# Antibody side chains at a helix and its flanking loops on ThiS

This site on the thiamine biosynthesis protein ThiS poses a mixed chemical problem. Aliphatic side chains lie beside acidic and basic ones, while several glycines offer little except backbone. A binder must cover the nonpolar surface without leaving polar groups buried and unpaired.

Target sequence: MSTIEINFNSQPTSVPAGTTLLEIIAGHIGKELTEAGQAVDGSKLGLAAAVNGAVVPRSGWAARELGEGHSVELVTAAQGG

Starting antibody Fv: VH: QVQLQESGPGLVKPSETLSLTCTVSGFSISGYAMHWVRQAPGKGLEWLGVINHKGLTNYNTPFTSRLTISVDTSKNQFSLKLSSVTAADTAVYYCARLLGGDKDHWGQGTLVTVSS VL: EIVLTQSPDFQSVTPKEKVTITCRASQSIDEDLHWYQQKPDQSPKLLIKHASELLSGIPSRFSGSGSGTDFTLTINSLEAEDAATYYCQQDIFPPRTFGQGTKLEIK

Here is the predicted structure of the unmutated complex.
Amino acid sequence: MSTIEINFNSQPTSVPAGTTLLEIIAGHIGKELTEAGQAVDGSKLGLAAAVNGAVVPRSGWAARELGEGHSVELVTAAQGG
Amino acid sequence: QVQLQESGPGLVKPSETLSLTCTVSGFSISGYAMHWVRQAPGKGLEWLGVINHKGLTNYNTPFTSRLTISVDTSKNQFSLKLSSVTAADTAVYYCARLLGGDKDHWGQGTLVTVSS
Amino acid sequence: EIVLTQSPDFQSVTPKEKVTITCRASQSIDEDLHWYQQKPDQSPKLLIKHASELLSGIPSRFSGSGSGTDFTLTINSLEAEDAATYYCQQDIFPPRTFGQGTKLEIK
Repeated sequence: MSTIEINFNSQPTSVPAGTTLLEIIAGHIGKELTEAGQAVDGSKLGLAAAVNGAVVPRSGWAARELGEGHSVELVTAAQGG
Repeated sequence: QVQLQESGPGLVKPSETLSLTCTVSGFSISGYAMHWVRQAPGKGLEWLGVINHKGLTNYNTPFTSRLTISVDTSKNQFSLKLSSVTAADTAVYYCARLLGGDKDHWGQGTLVTVSS
Repeated sequence: EIVLTQSPDFQSVTPKEKVTITCRASQSIDEDLHWYQQKPDQSPKLLIKHASELLSGIPSRFSGSGSGTDFTLTINSLEAEDAATYYCQQDIFPPRTFGQGTKLEIK
């Protein structure tokens, strides 16, 4: 399985090729997420995510495949969710 | 029925590497986040880190240089290596699935003593 | 890192009393605060998730409340089997952190 390197919250991070934004976020926060980007445990996620400076809406996390050198930023959303 | 079982040596010498495996039955670890938590004797619970089935990890800050968590989905196992141990690493080590839906699942814990 | 501070560290209690344990977070964690019970030589047992949601099979004498930074676990009529150490735990932001624990003993 090949790997790619991304910058996650300004830190170089090696991930398998084909990793999605949903998978990065789920792995980082240590929670199980649905394909719609909702926590399986029912908690409200107060998170927003951007790839290469562009916000990716939660509904797009599962479809967003990451690429070599992509910059991924995860921030606390002001309104939660 | 769900079961998580920690296994590995119960005694480790200082400066060596502590190595544990969690074997999971009753569900596939594919798609889930799996955690390691430890508890020094008479002390509180300390979260060590998490891994998912793609090998993506997040480690508690004091352990980032010494801790490696890995996963083998074909064996339904995940493991922990903690290098350069000292007496401060003596603890009961638990593997767990935390809030997988409405429930936690914890292993029974295994005591690892770091001693000469 | 989010620090959870429990109070009290230790309490000697009489059966049938109402017991209150608090957990204070160093920053807002919304409702992402969970309560665990741990008896000697046992794994932690989740009692309450998301501040107030009692898990199936947990006696109704246990309840939780709070949001933001101040949270409370209440045992409404203590039973002898409730002698244990109680931990709060947050998972709103990594790393996951636990409070230092509150030990309840029977007088």

Binder residues are labelled HC (heavy chain) or LC (light chain) and numbered sequentially along each chain; unlabelled residues belong to ThiS. Each round compares one mutation with the reference, the best design so far. All structures and binding effects, however plausible, are computed rather than measured.

## Around the loops that follow the helix

Round 1. For L to G at HC position 99, the model expects binding to rise. The CDR-H3 leucine only grazes D41, and glycine makes no lasting contact. Elsewhere, the HC A33 backbone gains a hydrogen bond to E32, while HC R97 loses its salt bridge to that residue. Removing a poorly packed hydrophobic group beside an acidic loop may help. This variant becomes the reference.

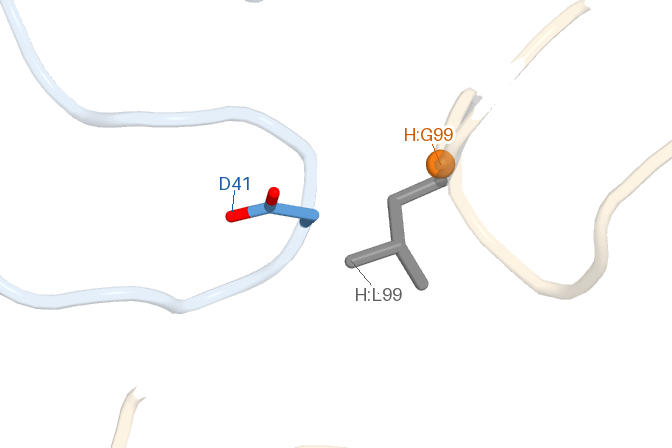
L to G at HC position 99 near D41, with the old side chain gray, the new one orange and target residues blue. Here and below, any dashes link polar atoms that lie close in one sampled model; some don't hold up in repeat predictions, and the text doesn't count them.

Round 2. When H to N at HC position 35 enters the binder, predicted affinity falls sharply. This CDR-H1 histidine lightly touches G30 in the reference and hydrogen-bonds to its backbone in the starting design. The variant cannot be placed reliably on the target, so its contacts offer no explanation. The ring may help shape the binding surface.

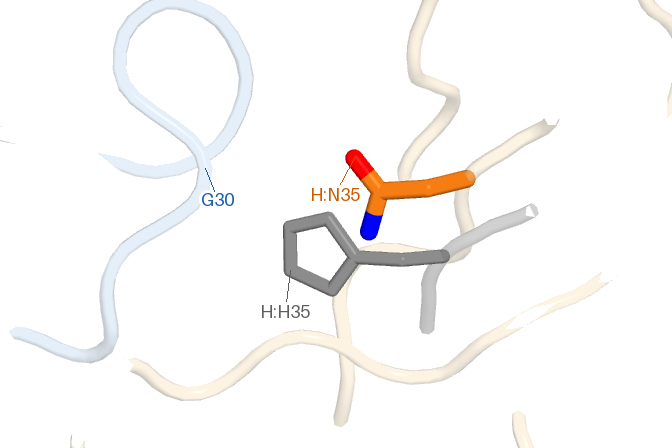
H to N at HC position 35, shown with G30.

Round 3. In silico, G to R at HC position 100 lowers affinity relative to the reference. Glycine brushes E32, whereas arginine lies against V40 and gains no salt bridge despite the nearby acids. An unpaired charge or reduced backbone freedom in CDR-H3 could account for the loss.

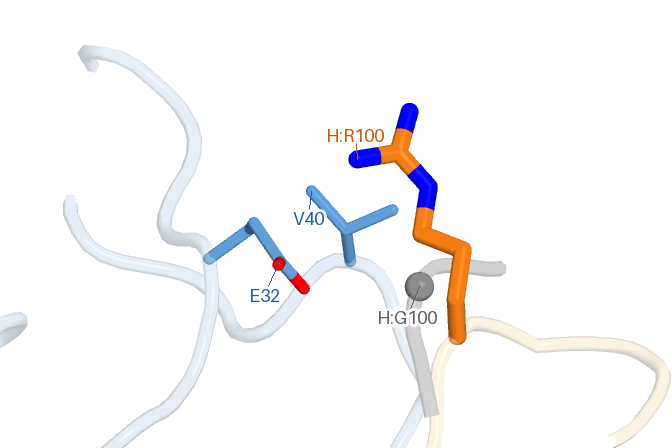
G to R at HC position 100, with E32 and V40.

## Along the helix and its edges

Round 4. Under P to N at LC position 94, predicted affinity goes down steeply. The CDR-L3 proline rests against H28, and the asparagine variant yields no dependable binding geometry. Proline probably supplies both a nonpolar contact and a constraint on loop shape that a flexible amide cannot replace.

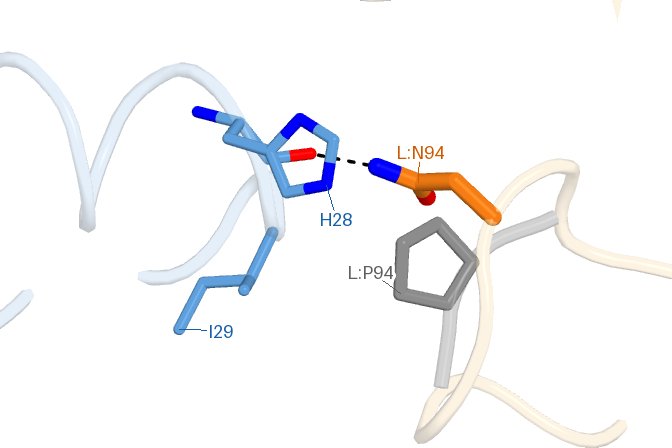
P to N at LC position 94, with H28 and I29.

Round 5. For L to F at HC position 56, the model expects binding to fall. The CDR-H2 leucine sits against V15, E23 and I24. Phenylalanine keeps E23 but trades V15 and I24 for P16 and G27, suggesting that its flat ring fits the aliphatic patch poorly.

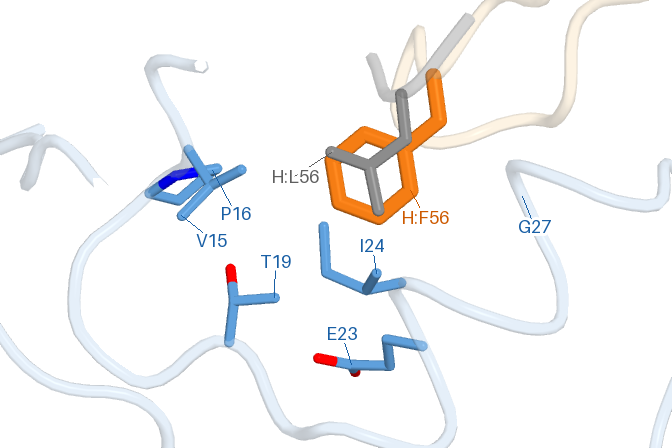
L to F at HC position 56, with V15, P16, E23, I24 and G27.

Round 6. When Y to A at HC position 32 is introduced, predicted affinity rises substantially. The CDR-H1 tyrosine lies against E32, which alanine scarcely reaches. HC A33 shifts from G30 to K31, HC N52 gains a hydrogen bond to the E23 backbone, and HC H53 also hydrogen-bonds to E23, although LC P94 leaves H28. Removing the ring appears to let CDR-H2 settle against the helix. The mutation is carried forward.

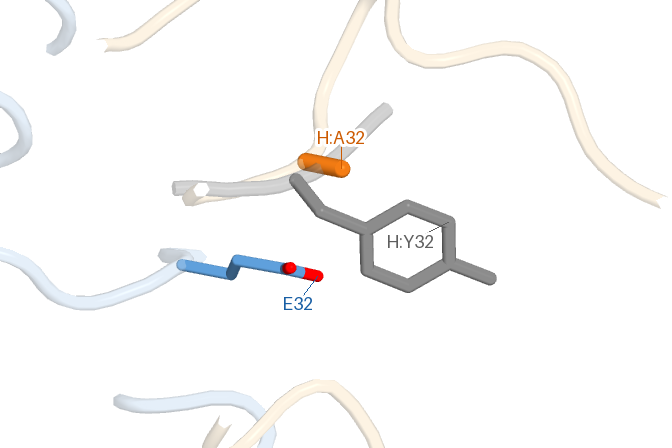
Y to A at HC position 32, beside target E32.

Round 7. In silico, L to I at HC position 56 improves affinity over the reference. Isoleucine retains V15 and I24 and adds G27, while HC K54 loses contact with P16. Phenylalanine also reaches G27, so the advantage probably lies in reaching it while still covering the aliphatic patch. This variant becomes the reference.

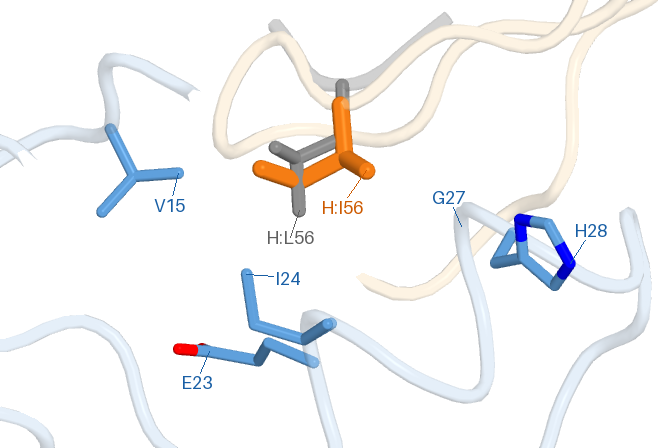
L to I at HC position 56, with V15, I24 and G27.

## Polar positions in CDR-H3 and CDR-H2

Round 8. Under G to N at HC position 99, predicted affinity holds steady. Glycine now skims E32, V40 and D41, whereas asparagine hydrogen-bonds to the G30 backbone and contacts K31 and D41. These gains may only repay the cost of stripping water from the amide. Its tolerance suggests that leucine's drawback involves hydrophobicity more than size. Glycine stays.

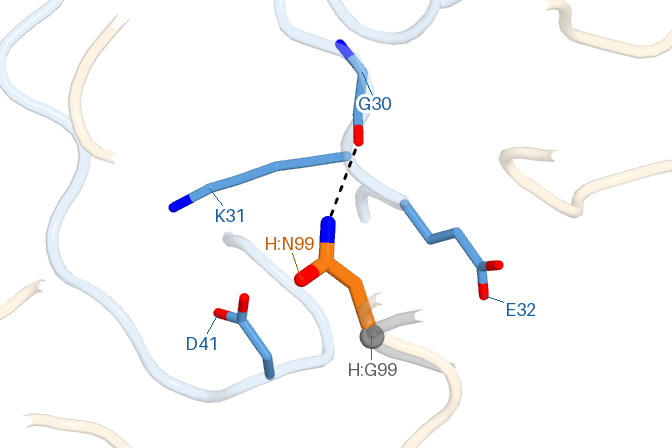
G to N at HC position 99, with G30, K31, E32 and D41.

Round 9. For K to H at HC position 54, the model expects binding to fall. Both residues lie against E23, but a hydrogen bond replaces lysine's salt bridge. HC H53 also loses its hydrogen bond and packing with E23, and HC A33 leaves K31. The cost may lie in this wider disturbance.

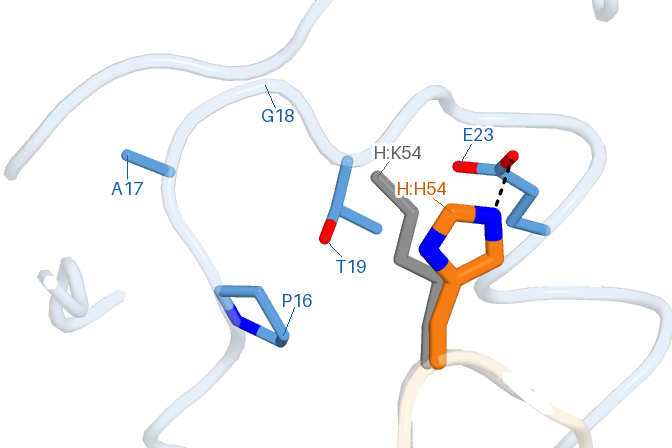
K to H at HC position 54, with P16, T19 and E23.

Round 10. When K to G at HC position 103 enters the binder, predicted affinity holds. Neither residue engages the target consistently, so this CDR-H3 side chain probably contributes little. The reference keeps lysine.

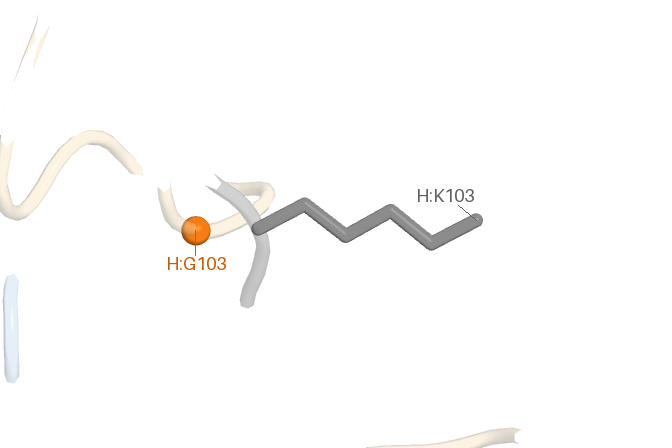
K to G at HC position 103, with no target residue close enough to draw.

Round 11. In silico, N to S at HC position 58 leaves affinity on par with the reference. Asparagine's hydrogen bond to the H28 backbone gives way to glancing contacts with G27 and H28, while HC K54 regains P16. The bond seems either modest in value or compensated. Asparagine is retained.

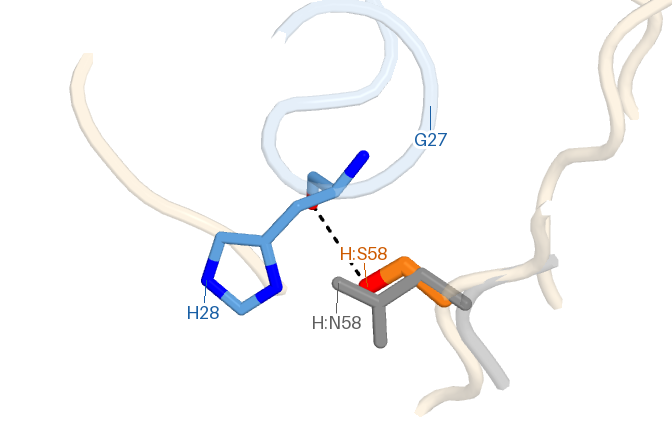
N to S at HC position 58, with G27 and H28.

## The charged residues and the rim of the site

Round 12. Under D to S at LC position 91, modelled affinity holds steady. The CDR-L3 aspartate packs against K31 and forms a salt bridge with it, but also sits near the like-charged D41. Serine keeps only the backbone hydrogen bond to K31. Elsewhere, HC N52 gains G27, and LC H50 loses G42 and S43. Lost attraction and relieved repulsion may cancel. The reference is unchanged.

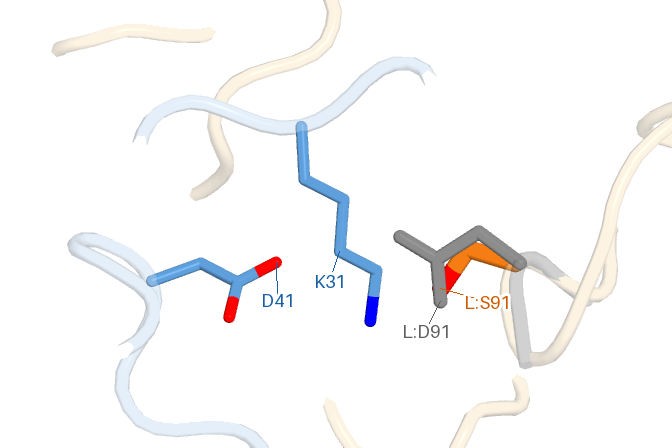
D to S at LC position 91, with K31 and D41.

Round 13. For D to G at LC position 32, the model expects binding to hold. The CDR-L1 aspartate only brushes K31 and S43, and glycine has no stable contact. LC H50 gains a hydrogen bond to S43 but leaves D41, LC P94 leaves I29, and LC R96 approaches the like-charged K31. These shifts appear to balance, and aspartate stays.

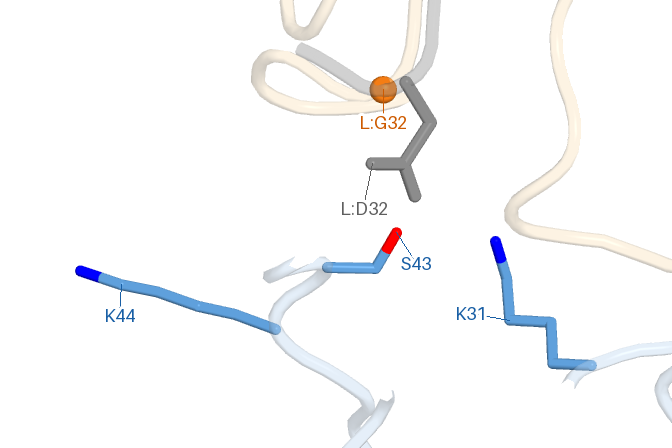
D to G at LC position 32, with K31, S43 and K44.

Round 14. When K to V at HC position 54 is introduced, predicted affinity holds. Valine gives up the salt bridge but lies against P16, T19 and E23, while HC N52 gains G27 and HC I56 gains H28. Packing can apparently replace the charge pair, so charge loss alone is unlikely to explain the histidine result. Lysine is retained.

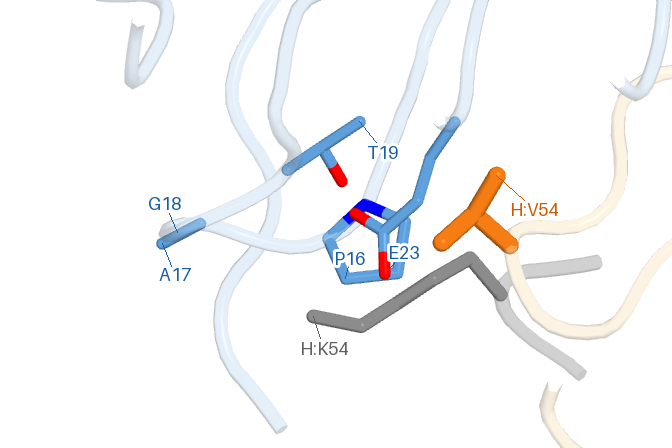
K to V at HC position 54, with P16, T19 and E23.

Round 15. In silico, D to N at LC position 91 matches the reference in affinity. Like serine, asparagine preserves the backbone hydrogen bond to K31 while losing the packing, the salt bridge and the repulsion from D41. LC D32 forms a salt bridge with K31 instead, which may compensate. The mutation is not carried forward.

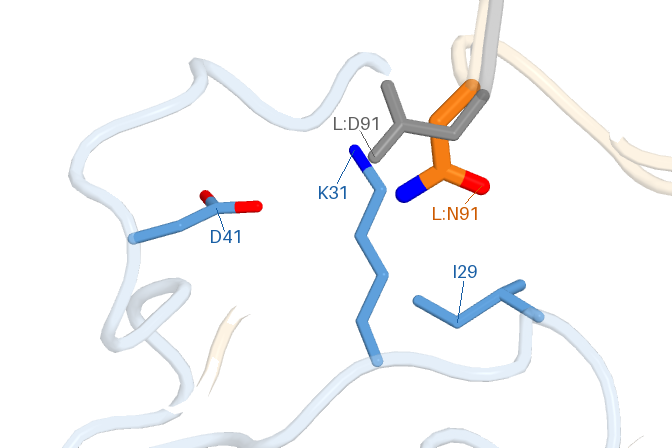
D to N at LC position 91, with I29, K31 and D41.

Round 16. Under F to Y at LC position 93, predicted affinity holds steady. Phenylalanine rests on T76, which the more polar tyrosine only grazes. A new hydrogen bond from LC H50 to S43 may offset the looser packing. Phenylalanine stays.

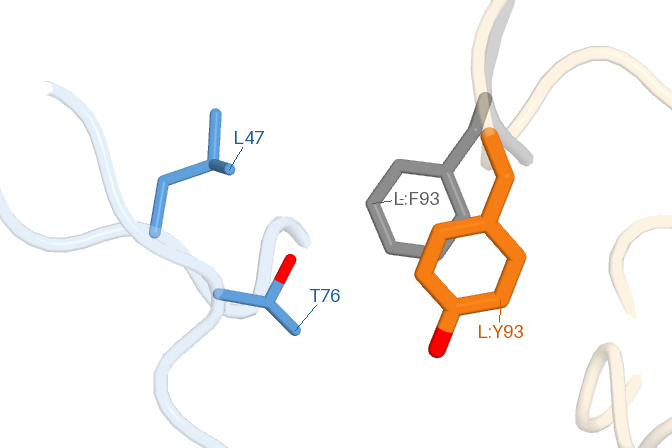
F to Y at LC position 93, with L47 and T76.

## The interface as a whole

The best design is the round 7 variant, which combines L to G at HC position 99, Y to A at HC position 32 and L to I at HC position 56. It is predicted to bind far better than the start, and its interface is modelled with confidence.

Final design: VH: QVQLQESGPGLVKPSETLSLTCTVSGFSISGAAMHWVRQAPGKGLEWLGVINHKGITNYNTPFTSRLTISVDTSKNQFSLKLSSVTAADTAVYYCARLGGGDKDHWGQGTLVTVSS VL: EIVLTQSPDFQSVTPKEKVTITCRASQSIDEDLHWYQQKPDQSPKLLIKHASELLSGIPSRFSGSGSGTDFTLTINSLEAEDAATYYCQQDIFPPRTFGQGTKLEIK

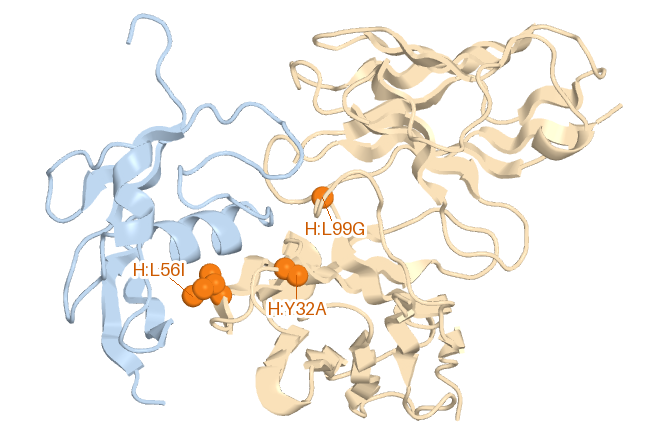
The final complex, with ThiS pale blue, the binder pale orange and side chains that differ from the start as orange spheres.

The predictions favor a binder that fits closely against the helix and the loop after it. HC N52, H53 and K54 gather around E23, and HC I56 covers V15, I24 and G27. HC V50 and LC R96 meet G30, while HC A33, HC R97 and LC D91 engage the K31 and E32 pair. Several of these positions are never varied, so their roles rest on modelled contacts alone.

Among the residues tried, the model prefers a small side chain at HC position 32, a branched aliphatic one (isoleucine over leucine) at HC position 56, glycine or asparagine at HC position 99, and lysine or valine at HC position 54. The salt bridges at HC position 54 and LC position 91 appear individually replaceable. The predictions disfavor aromatic rings at HC positions 32 and 56, histidine at HC position 54, leucine at HC position 99 and arginine at HC position 100. They strongly favor keeping HC H35 and LC P94, where asparagine is costly even though the original contacts look modest.